Scientist: The target is the sporulation protein YabP from Carboxydothermus, or possibly one domain of it. The site of interest is a stretch of its beta strands and their adjoining loops.

The target sequence is: MDEATLHKVEIYDRKTVKLSGIKQVLSFNDQEILVESVQGFVVLKGESLFITGLNLEAGTLIVEGFLKEFTYPEEGVKAKERGKKVWERLFR

The starting minibinder, 66 residues long, is: MAEEFERGGFRIQAQSRRLPNGRREYALLLQPRDKPRPEARLFTREVSSEEELEEAIEEAIAEARQ

Structure prediction before any mutation:
């Protein structure tokens, strides 16, 4: 079965999150990760979040850290617009 | 801390964490800016300075173009 068409979420001890059915990663930082899945947008909120694996052909994403919230927002998330402001200060 | 910037035709998101050995691991997510569908590539590398981080970014860009 192709994981790219089935959305699964596995949460281990609130420290490892494995997802399938992921279409793209829109933005991420150590407190928030925004992705688009075949079942809609997904927001992970937490602390020290870190993407340790990504394969968009297979549609899989692995995140480590401390998970505080996992949500499916009803409308588009503006996180990708916010993310652009942070990096310009580091690479001017 | 996580950062986002554009370089070499890619939207690059960078984030780091401290490893048990005291060094830092960076995850670099490169997304082609001009593609209708994102083809993100993930690169990870241990670095100990800003100079090494810059090298890792350039290496990731070069590899993502192939």
């Amino acid at each position: 079965m192709d994981e790219a068409t089935l959305h699964k979420v596995e949460i281990y001890d609130r420290k490892t999150v494995k997802l399938s059915g992921i279409k793209q990663v829109l933005s991420f930082n150590d407190q928030e990760i925004l992705v688009e899945s075949v079942q809609g947008f997904v927001v992970l909120k937490g602390e020290s979040l870190f993407i340790t694996g990504l394969n968009l052909e297979a549609g899989t994403l692995i995140v480590e850290g401390f998970l505080k919230e996992f949500t499916y927002p009803e409308e588009g998330v503006k996180a990708k617009e916010r993310g652009k402001k942070v990096w310009e200060r580091l690479f001017r | 801390m996580a950062e986002e910037f554009e370089r070499g035709g890619f939207r690059i998101q960078a984030q780091s964490r401290r490893l048990p050995n005291g060094r830092r691991e960076y995850a670099l997510l490169l997304q082609p800016r001009d593609k209708p569908r994102p083809e993100a590539r993930l690169f990870t590398r241990e670095v100990s300075s800003e100079e090494e981080l810059e090298e890792a970014i350039e290496e990731a860009i070069a590899e993502a173009r192939q």

Colleague: All the structures and binding outcomes we discuss are computed, and none comes from a measurement. The starting binder, our first working design, has no reliable predicted placement on the target.

Scientist: So if I introduce F5E, does binding go down?

Colleague: No, it is predicted to hold steady. The glutamate, on the binder's first strand, makes no lasting contact with the target, and we keep F5.

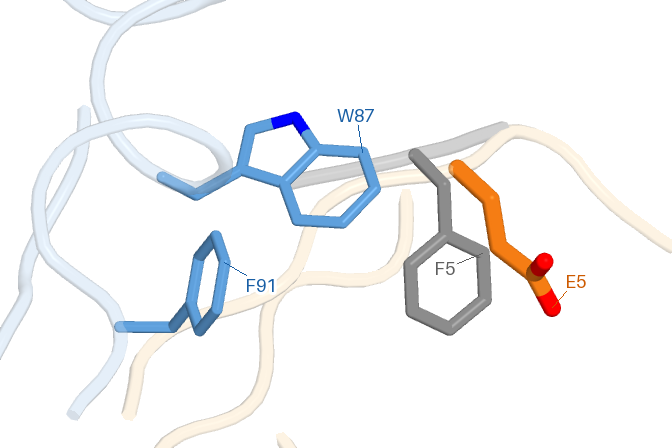
F5E is shown with target W87 and F91, with the old side chain gray, the new one orange and target residues blue. In every panel, a dashed line is a polar contact in that particular model; the text follows the consensus of the predictions, so the two can differ.

Scientist: Would Q15N/L29I/L42F bind better or worse than the working design?

Colleague: Far better, in the prediction, and the binder now has a defined position. N15, on its second strand, rests against target F28 and N29. I29, on the third, meets target V25, F28 and L54, while F42, on the fourth, lies across target I51, T52, G53 and L54. A branched aliphatic group and a flat ring plausibly suit this largely nonpolar surface, though no one substitution can take the credit. All three carry forward.

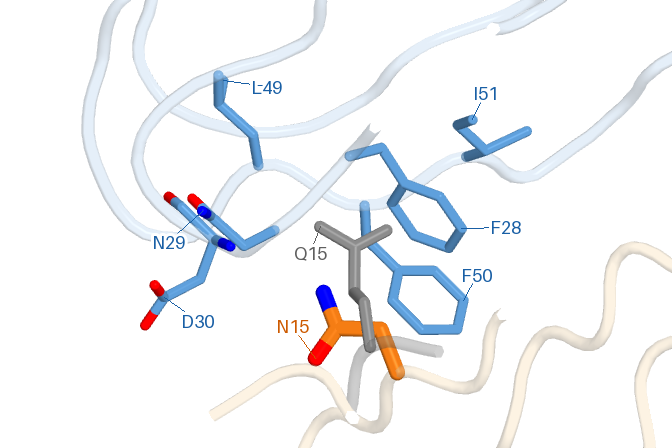
Q15N is shown with target F28, N29, D30 and F50.

Scientist: Can E3R be regarded as beneficial for engaging the target?

Colleague: Yes, it is predicted to help, and it joins the working design. Neither side chain at this first-strand position touches the target consistently, so contacts don't explain the gain. The charge reversal might act at a distance or within the binder.

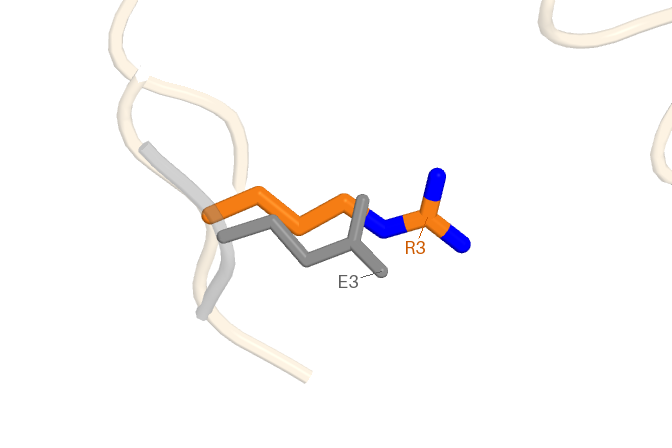
E3R is shown with no target residue near enough to draw.

Scientist: Would E25Y/Y26F/A27G hurt the binder's grip?

Colleague: Yes, predicted binding weakens greatly, and the placement becomes uncertain. These residues run along the binder's third strand, where E25 rests on target F50, Y26 grazes it, and A27 fits against target F28 and F50. Glycine removes a packing methyl group and tends to loosen strands, but either new aromatic residue could also contribute.

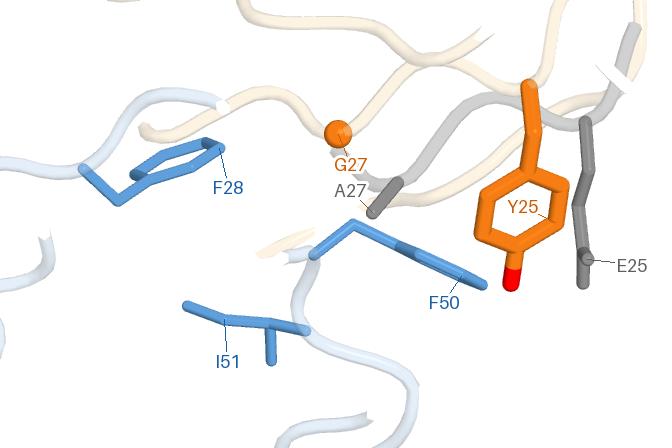
A27G and E25Y are shown with target F28, F50 and I51.

Scientist: Predict the consequence of E39L for target engagement.

Colleague: Probably no change in the modelled engagement. The glutamate in this binder loop has no persistent partner, and leucine only brushes target L56 and E57. The working design stays as it is.

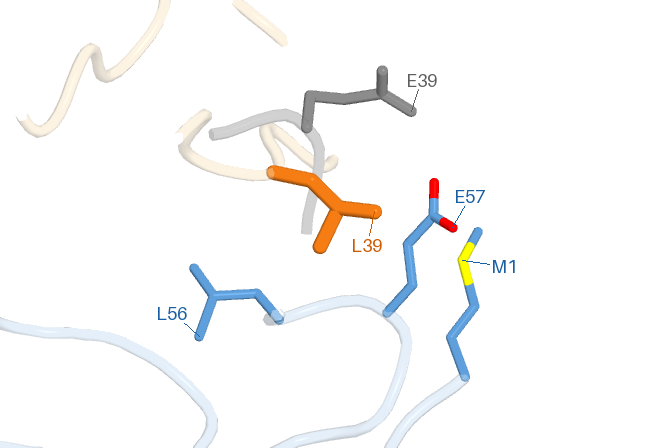
E39L is shown with target M1, L56 and E57.

Scientist: If I introduce E25K, does binding go down?

Colleague: Yes, predicted binding drops. Lysine lies against target F50 just as glutamate does, so that contact doesn't account for the loss. Binder R17 also touches this ring, and one possibility is that a second positive charge sits poorly nearby. We keep E25.

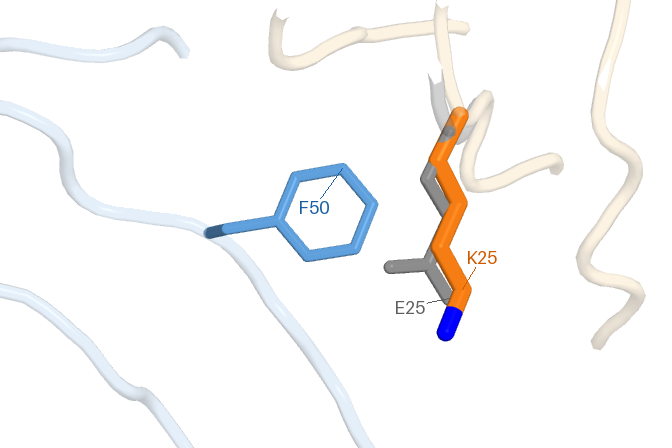
E25K is shown with target F50.

Scientist: Would A2W/N15V/A40F bind better or worse than the working design?

Colleague: Far worse, by prediction, with no dependable docking position. Beforehand, binder A2, in a loop, touches target N29, binder N15 meets target F28 and N29, and binder A40, in another loop, skims target L56. The large rings may crowd the interface, or valine may be a poor replacement for a polar amide. This round can't separate those possibilities.

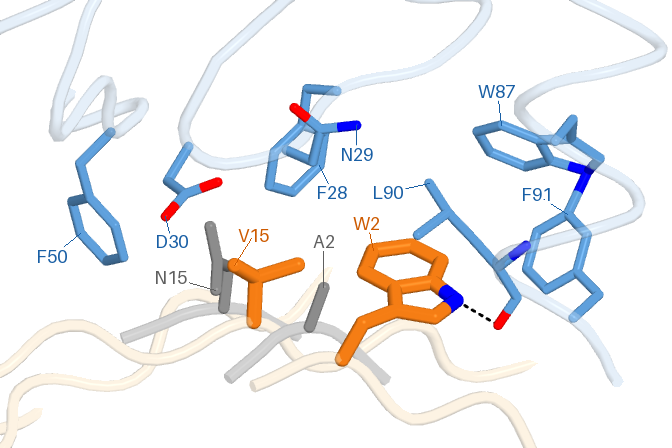
N15V and A2W are shown with target F28, N29, W87 and F91.

Scientist: Can S16Y/R37I/A40F be regarded as beneficial?

Colleague: No, it is predicted to be detrimental. Binder position 16 grazes target F50 either way. F40 extends alanine's faint contact into packing against target Q24, V25 and L56, but I37 gives up the hydrogen bond and packing that the loop arginine has with target Q24. That loss may outweigh the added nonpolar contact.

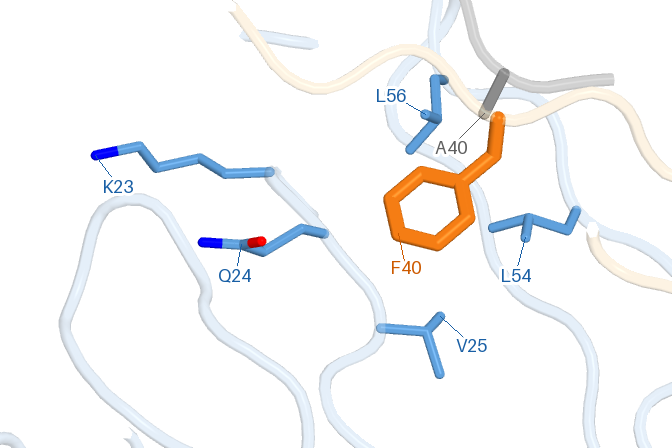
A40F is shown with target Q24, V25 and L56.

Scientist: Would A2Y/E25K/F42Y hurt the grip on the target?

Colleague: Yes, the computed grip weakens severely, leaving no clear binding arrangement. The original residues touch target N29, F50 and the I51 to L54 stretch, respectively. E25K is already unfavorable alone. Tyrosine at binder position 42 might compound that by burying a hydroxyl without a partner, though A2Y could matter too.

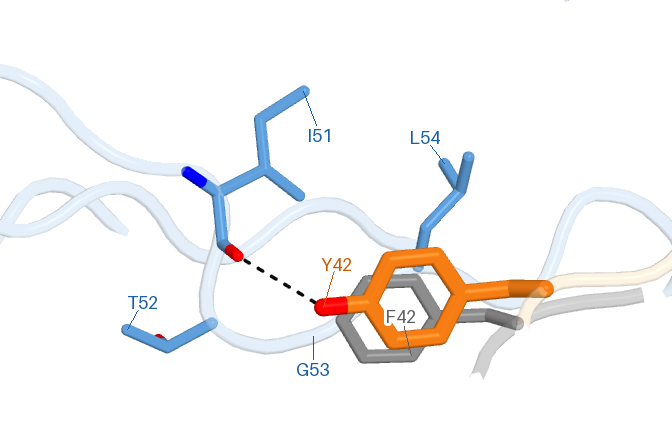
F42Y is shown with target I51, T52, G53 and L54.

Scientist: Predict the consequence of S16A/R17W/E25R/F42I.

Colleague: Much weaker engagement is expected, and the model can't place this variant reliably. In the working design, second-strand R17 lies on target F50 and forms a salt bridge with target E64. Binder E25 shares that ring, and S16 just reaches it. Tryptophan can't make the salt bridge, E25R reverses a charge, and F42I removes the ring covering target I51 to L54. Any of these could contribute.

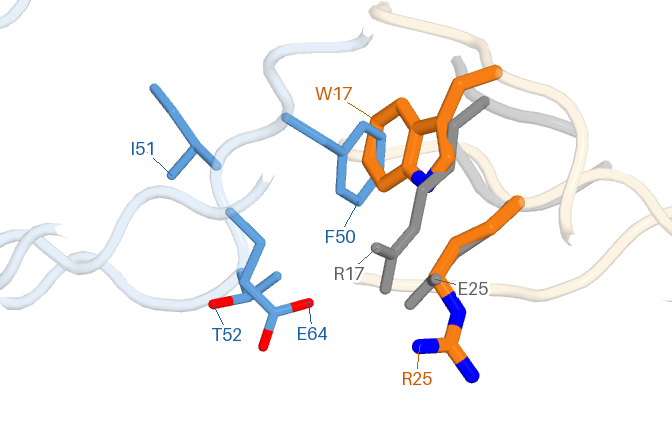
R17W and E25R are overlaid on the earlier design's pose, with target F50, I51, T52 and E64.

Scientist: So if I introduce E25K/R37N/F42V/S49D, does binding go down?

Colleague: Yes, it drops sharply in the prediction, and no trustworthy placement remains. Binder S49, in a loop, has no regular target contact to lose. Beyond the unfavorable E25K, asparagine may be too short to reach target Q24 as arginine does, and valine offers less surface than phenylalanine to target I51 through L54.

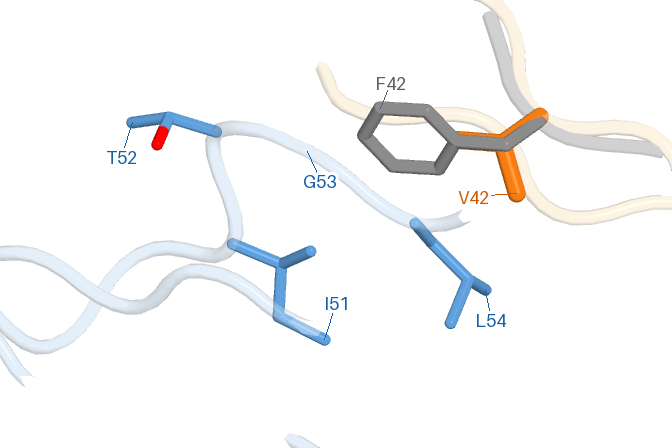
F42V is overlaid on the earlier design's pose, with target I51, T52, G53 and L54.

Scientist: Would Q13M/S16I/A27I/R37K bind better or worse than the working design?

Colleague: Far worse, according to the model, with its position unresolved. Beforehand, binder Q13 skims target V25 through F28, S16 grazes target F50, and R37 hydrogen-bonds to target Q24. Binder A27 sits against target F28 and F50, where isoleucine may be too bulky. Both glycine and isoleucine there accompany large losses, which suggests a snug fit for alanine, but neither appears alone.

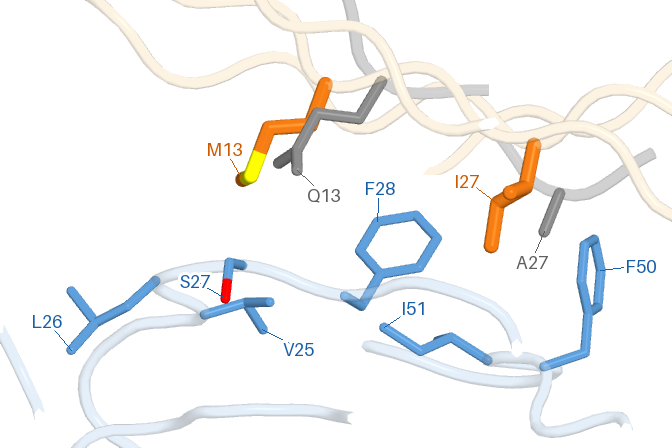
Q13M and A27I are shown with target V25, S27, F28 and F50.

Scientist: Can R17Q/E25D/I29L/R37K be regarded as beneficial?

Colleague: No, it is predicted to be strongly detrimental, with no convincing docked structure. Glutamine lacks the charge that pairs with target E64, and aspartate has less reach toward target F50. Leucine moves the branch facing target V25, F28 and L54, while lysine alters the group bonding to target Q24. Individually modest chemical changes may add up here.

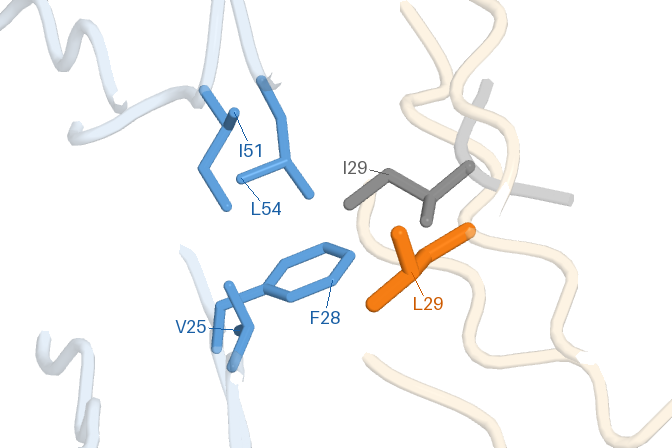
I29L is shown with target V25, F28, I51 and L54.

Scientist: Would Q13M alone hurt the binder's grip?

Colleague: No, predicted binding holds steady. On the binder's second strand, methionine turns a light touch into packing against target V25, L26 and S27, and binder R11 gains a hydrogen bond to the backbone of target L26. The extra contacts bring no clear advantage, so the working design is unchanged.

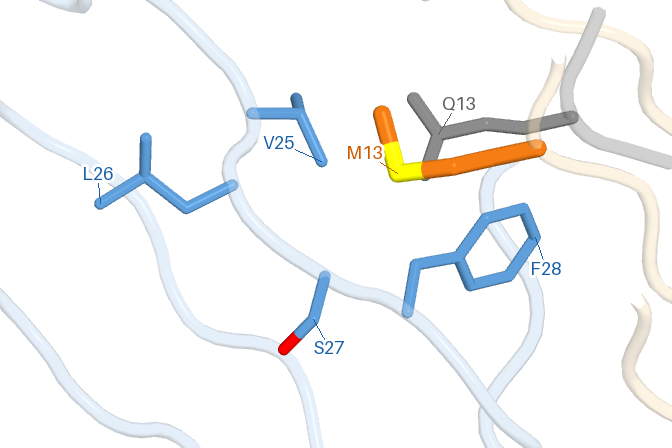
Q13M is shown with target V25, L26, S27 and F28.

Scientist: Predict the consequence of E4D/E6D/Q13M/E39L.

Colleague: Stronger engagement is predicted, and all four substitutions enter the working design. M13 settles against target V25 and S27, which glutamine only skims, and L39 now presses on target L56 and E57, where glutamate has no stable contact. Binder R11 again bonds to the target L26 backbone. First-strand positions 4 and 6 have no lasting target contact before or after. Since Q13M and E39L are each neutral alone, small benefits may be adding up, or the aspartates may help indirectly.

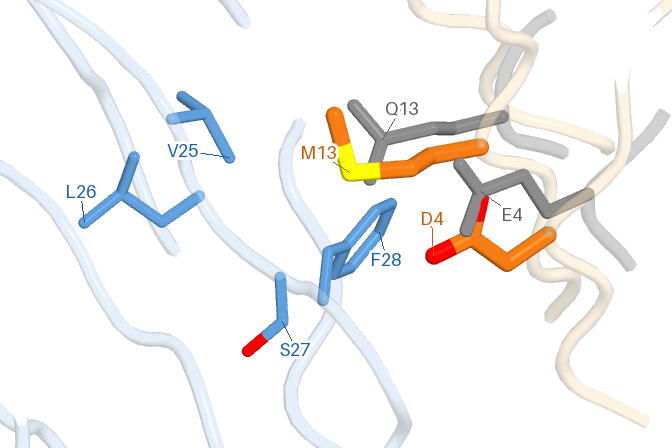
Q13M and E4D are shown with target V25, L26, S27 and F28.

Scientist: If I introduce N15K/S16P/L39P, does binding go down?

Colleague: Yes, computed binding falls steeply. K15 retains the contacts with target F28 and N29, adds target D30, and hydrogen-bonds to the target L49 backbone. However, binder A2 loses target N29, and P39 keeps only a faint touch on target L56. P16 still grazes target F50, but proline lacks the backbone hydrogen used in strand pairing and may distort the binder's sheet.

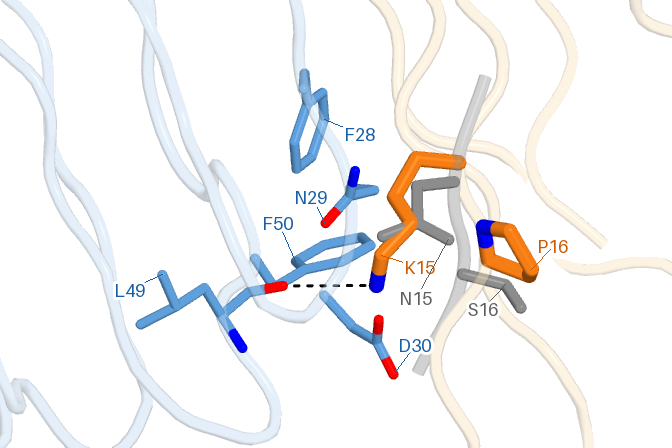
N15K and S16P are shown with target F28, N29, D30, L49 and F50.

Scientist: Would Y26W/S49D/E58D bind better or worse than the working design?

Colleague: Neither; the prediction is about the same, and we don't adopt it. Tryptophan, like tyrosine, only brushes target F50. Binder positions 49, in a loop, and 58, in the helix, have no sustained target contact either way, which may explain their tolerance.

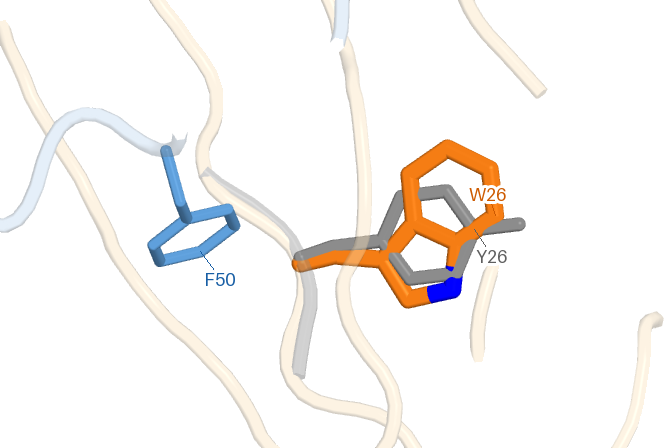
Y26W is shown with target F50.

Scientist: Can K35R be regarded as beneficial?

Colleague: No, it is predicted to be inconsequential. This binder loop position stays positively charged, and neither residue holds a contact with the target. We keep K35.

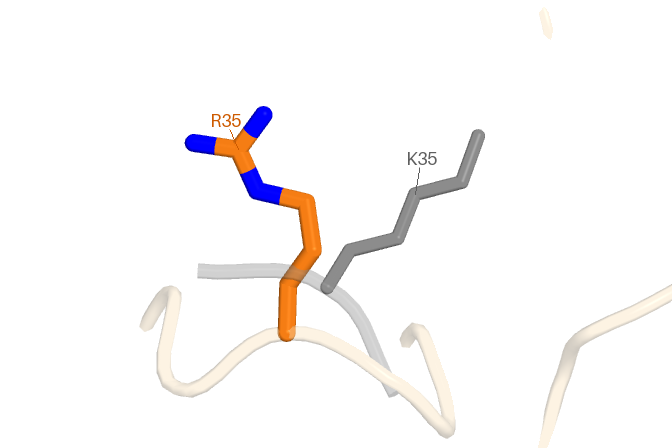
K35R is shown with no target residue near enough to draw.

Scientist: Which design comes out best overall?

Colleague: The one carrying E3R/E4D/E6D/Q13M/Q15N/L29I/E39L/L42F. It is predicted to bind far better than the start, with a confidently modelled interface.

Its sequence is: MARDFDRGGFRIMANSRRLPNGRREYALILQPRDKPRPLARFFTREVSSEEELEEAIEEAIAEARQ

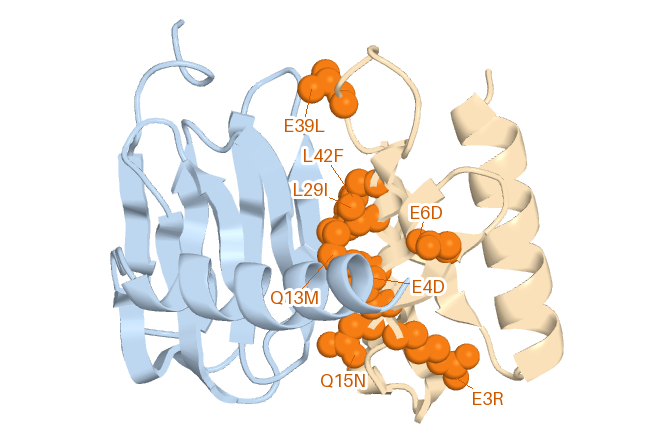
The whole final complex is shown with the target pale blue, the binder pale orange and side chains that differ from the start as orange spheres.

Scientist: What does this target want from a binder?

Colleague: The predictions favor a sheet with a closely fitted nonpolar center: aromatic F42 over target I51 to L54, branched I29 against target V25 and L54, and small A27 against target F28 and F50. Binder M13 and L39 extend that packing toward target S27 and L56, respectively.

Around the center, they favor polar partners. Binder N15 meets target F28 and N29, with small A2 also touching the latter. Binder R17 and E25 both rest on target F50, and the arginine pairs with target E64. Binder Q31 hydrogen-bonds to target Q24 and the V25 backbone, and binder R11 to the target L26 backbone. Away from these contacts, arginine is preferred to glutamate at binder position 3.

The predictions argue against lysine at binder position 25. They also caution against resizing its A27, replacing its F42, R17 or R37, and putting proline in its second strand, although those warnings come from grouped substitutions. Added contacts alone don't ensure stronger predicted binding.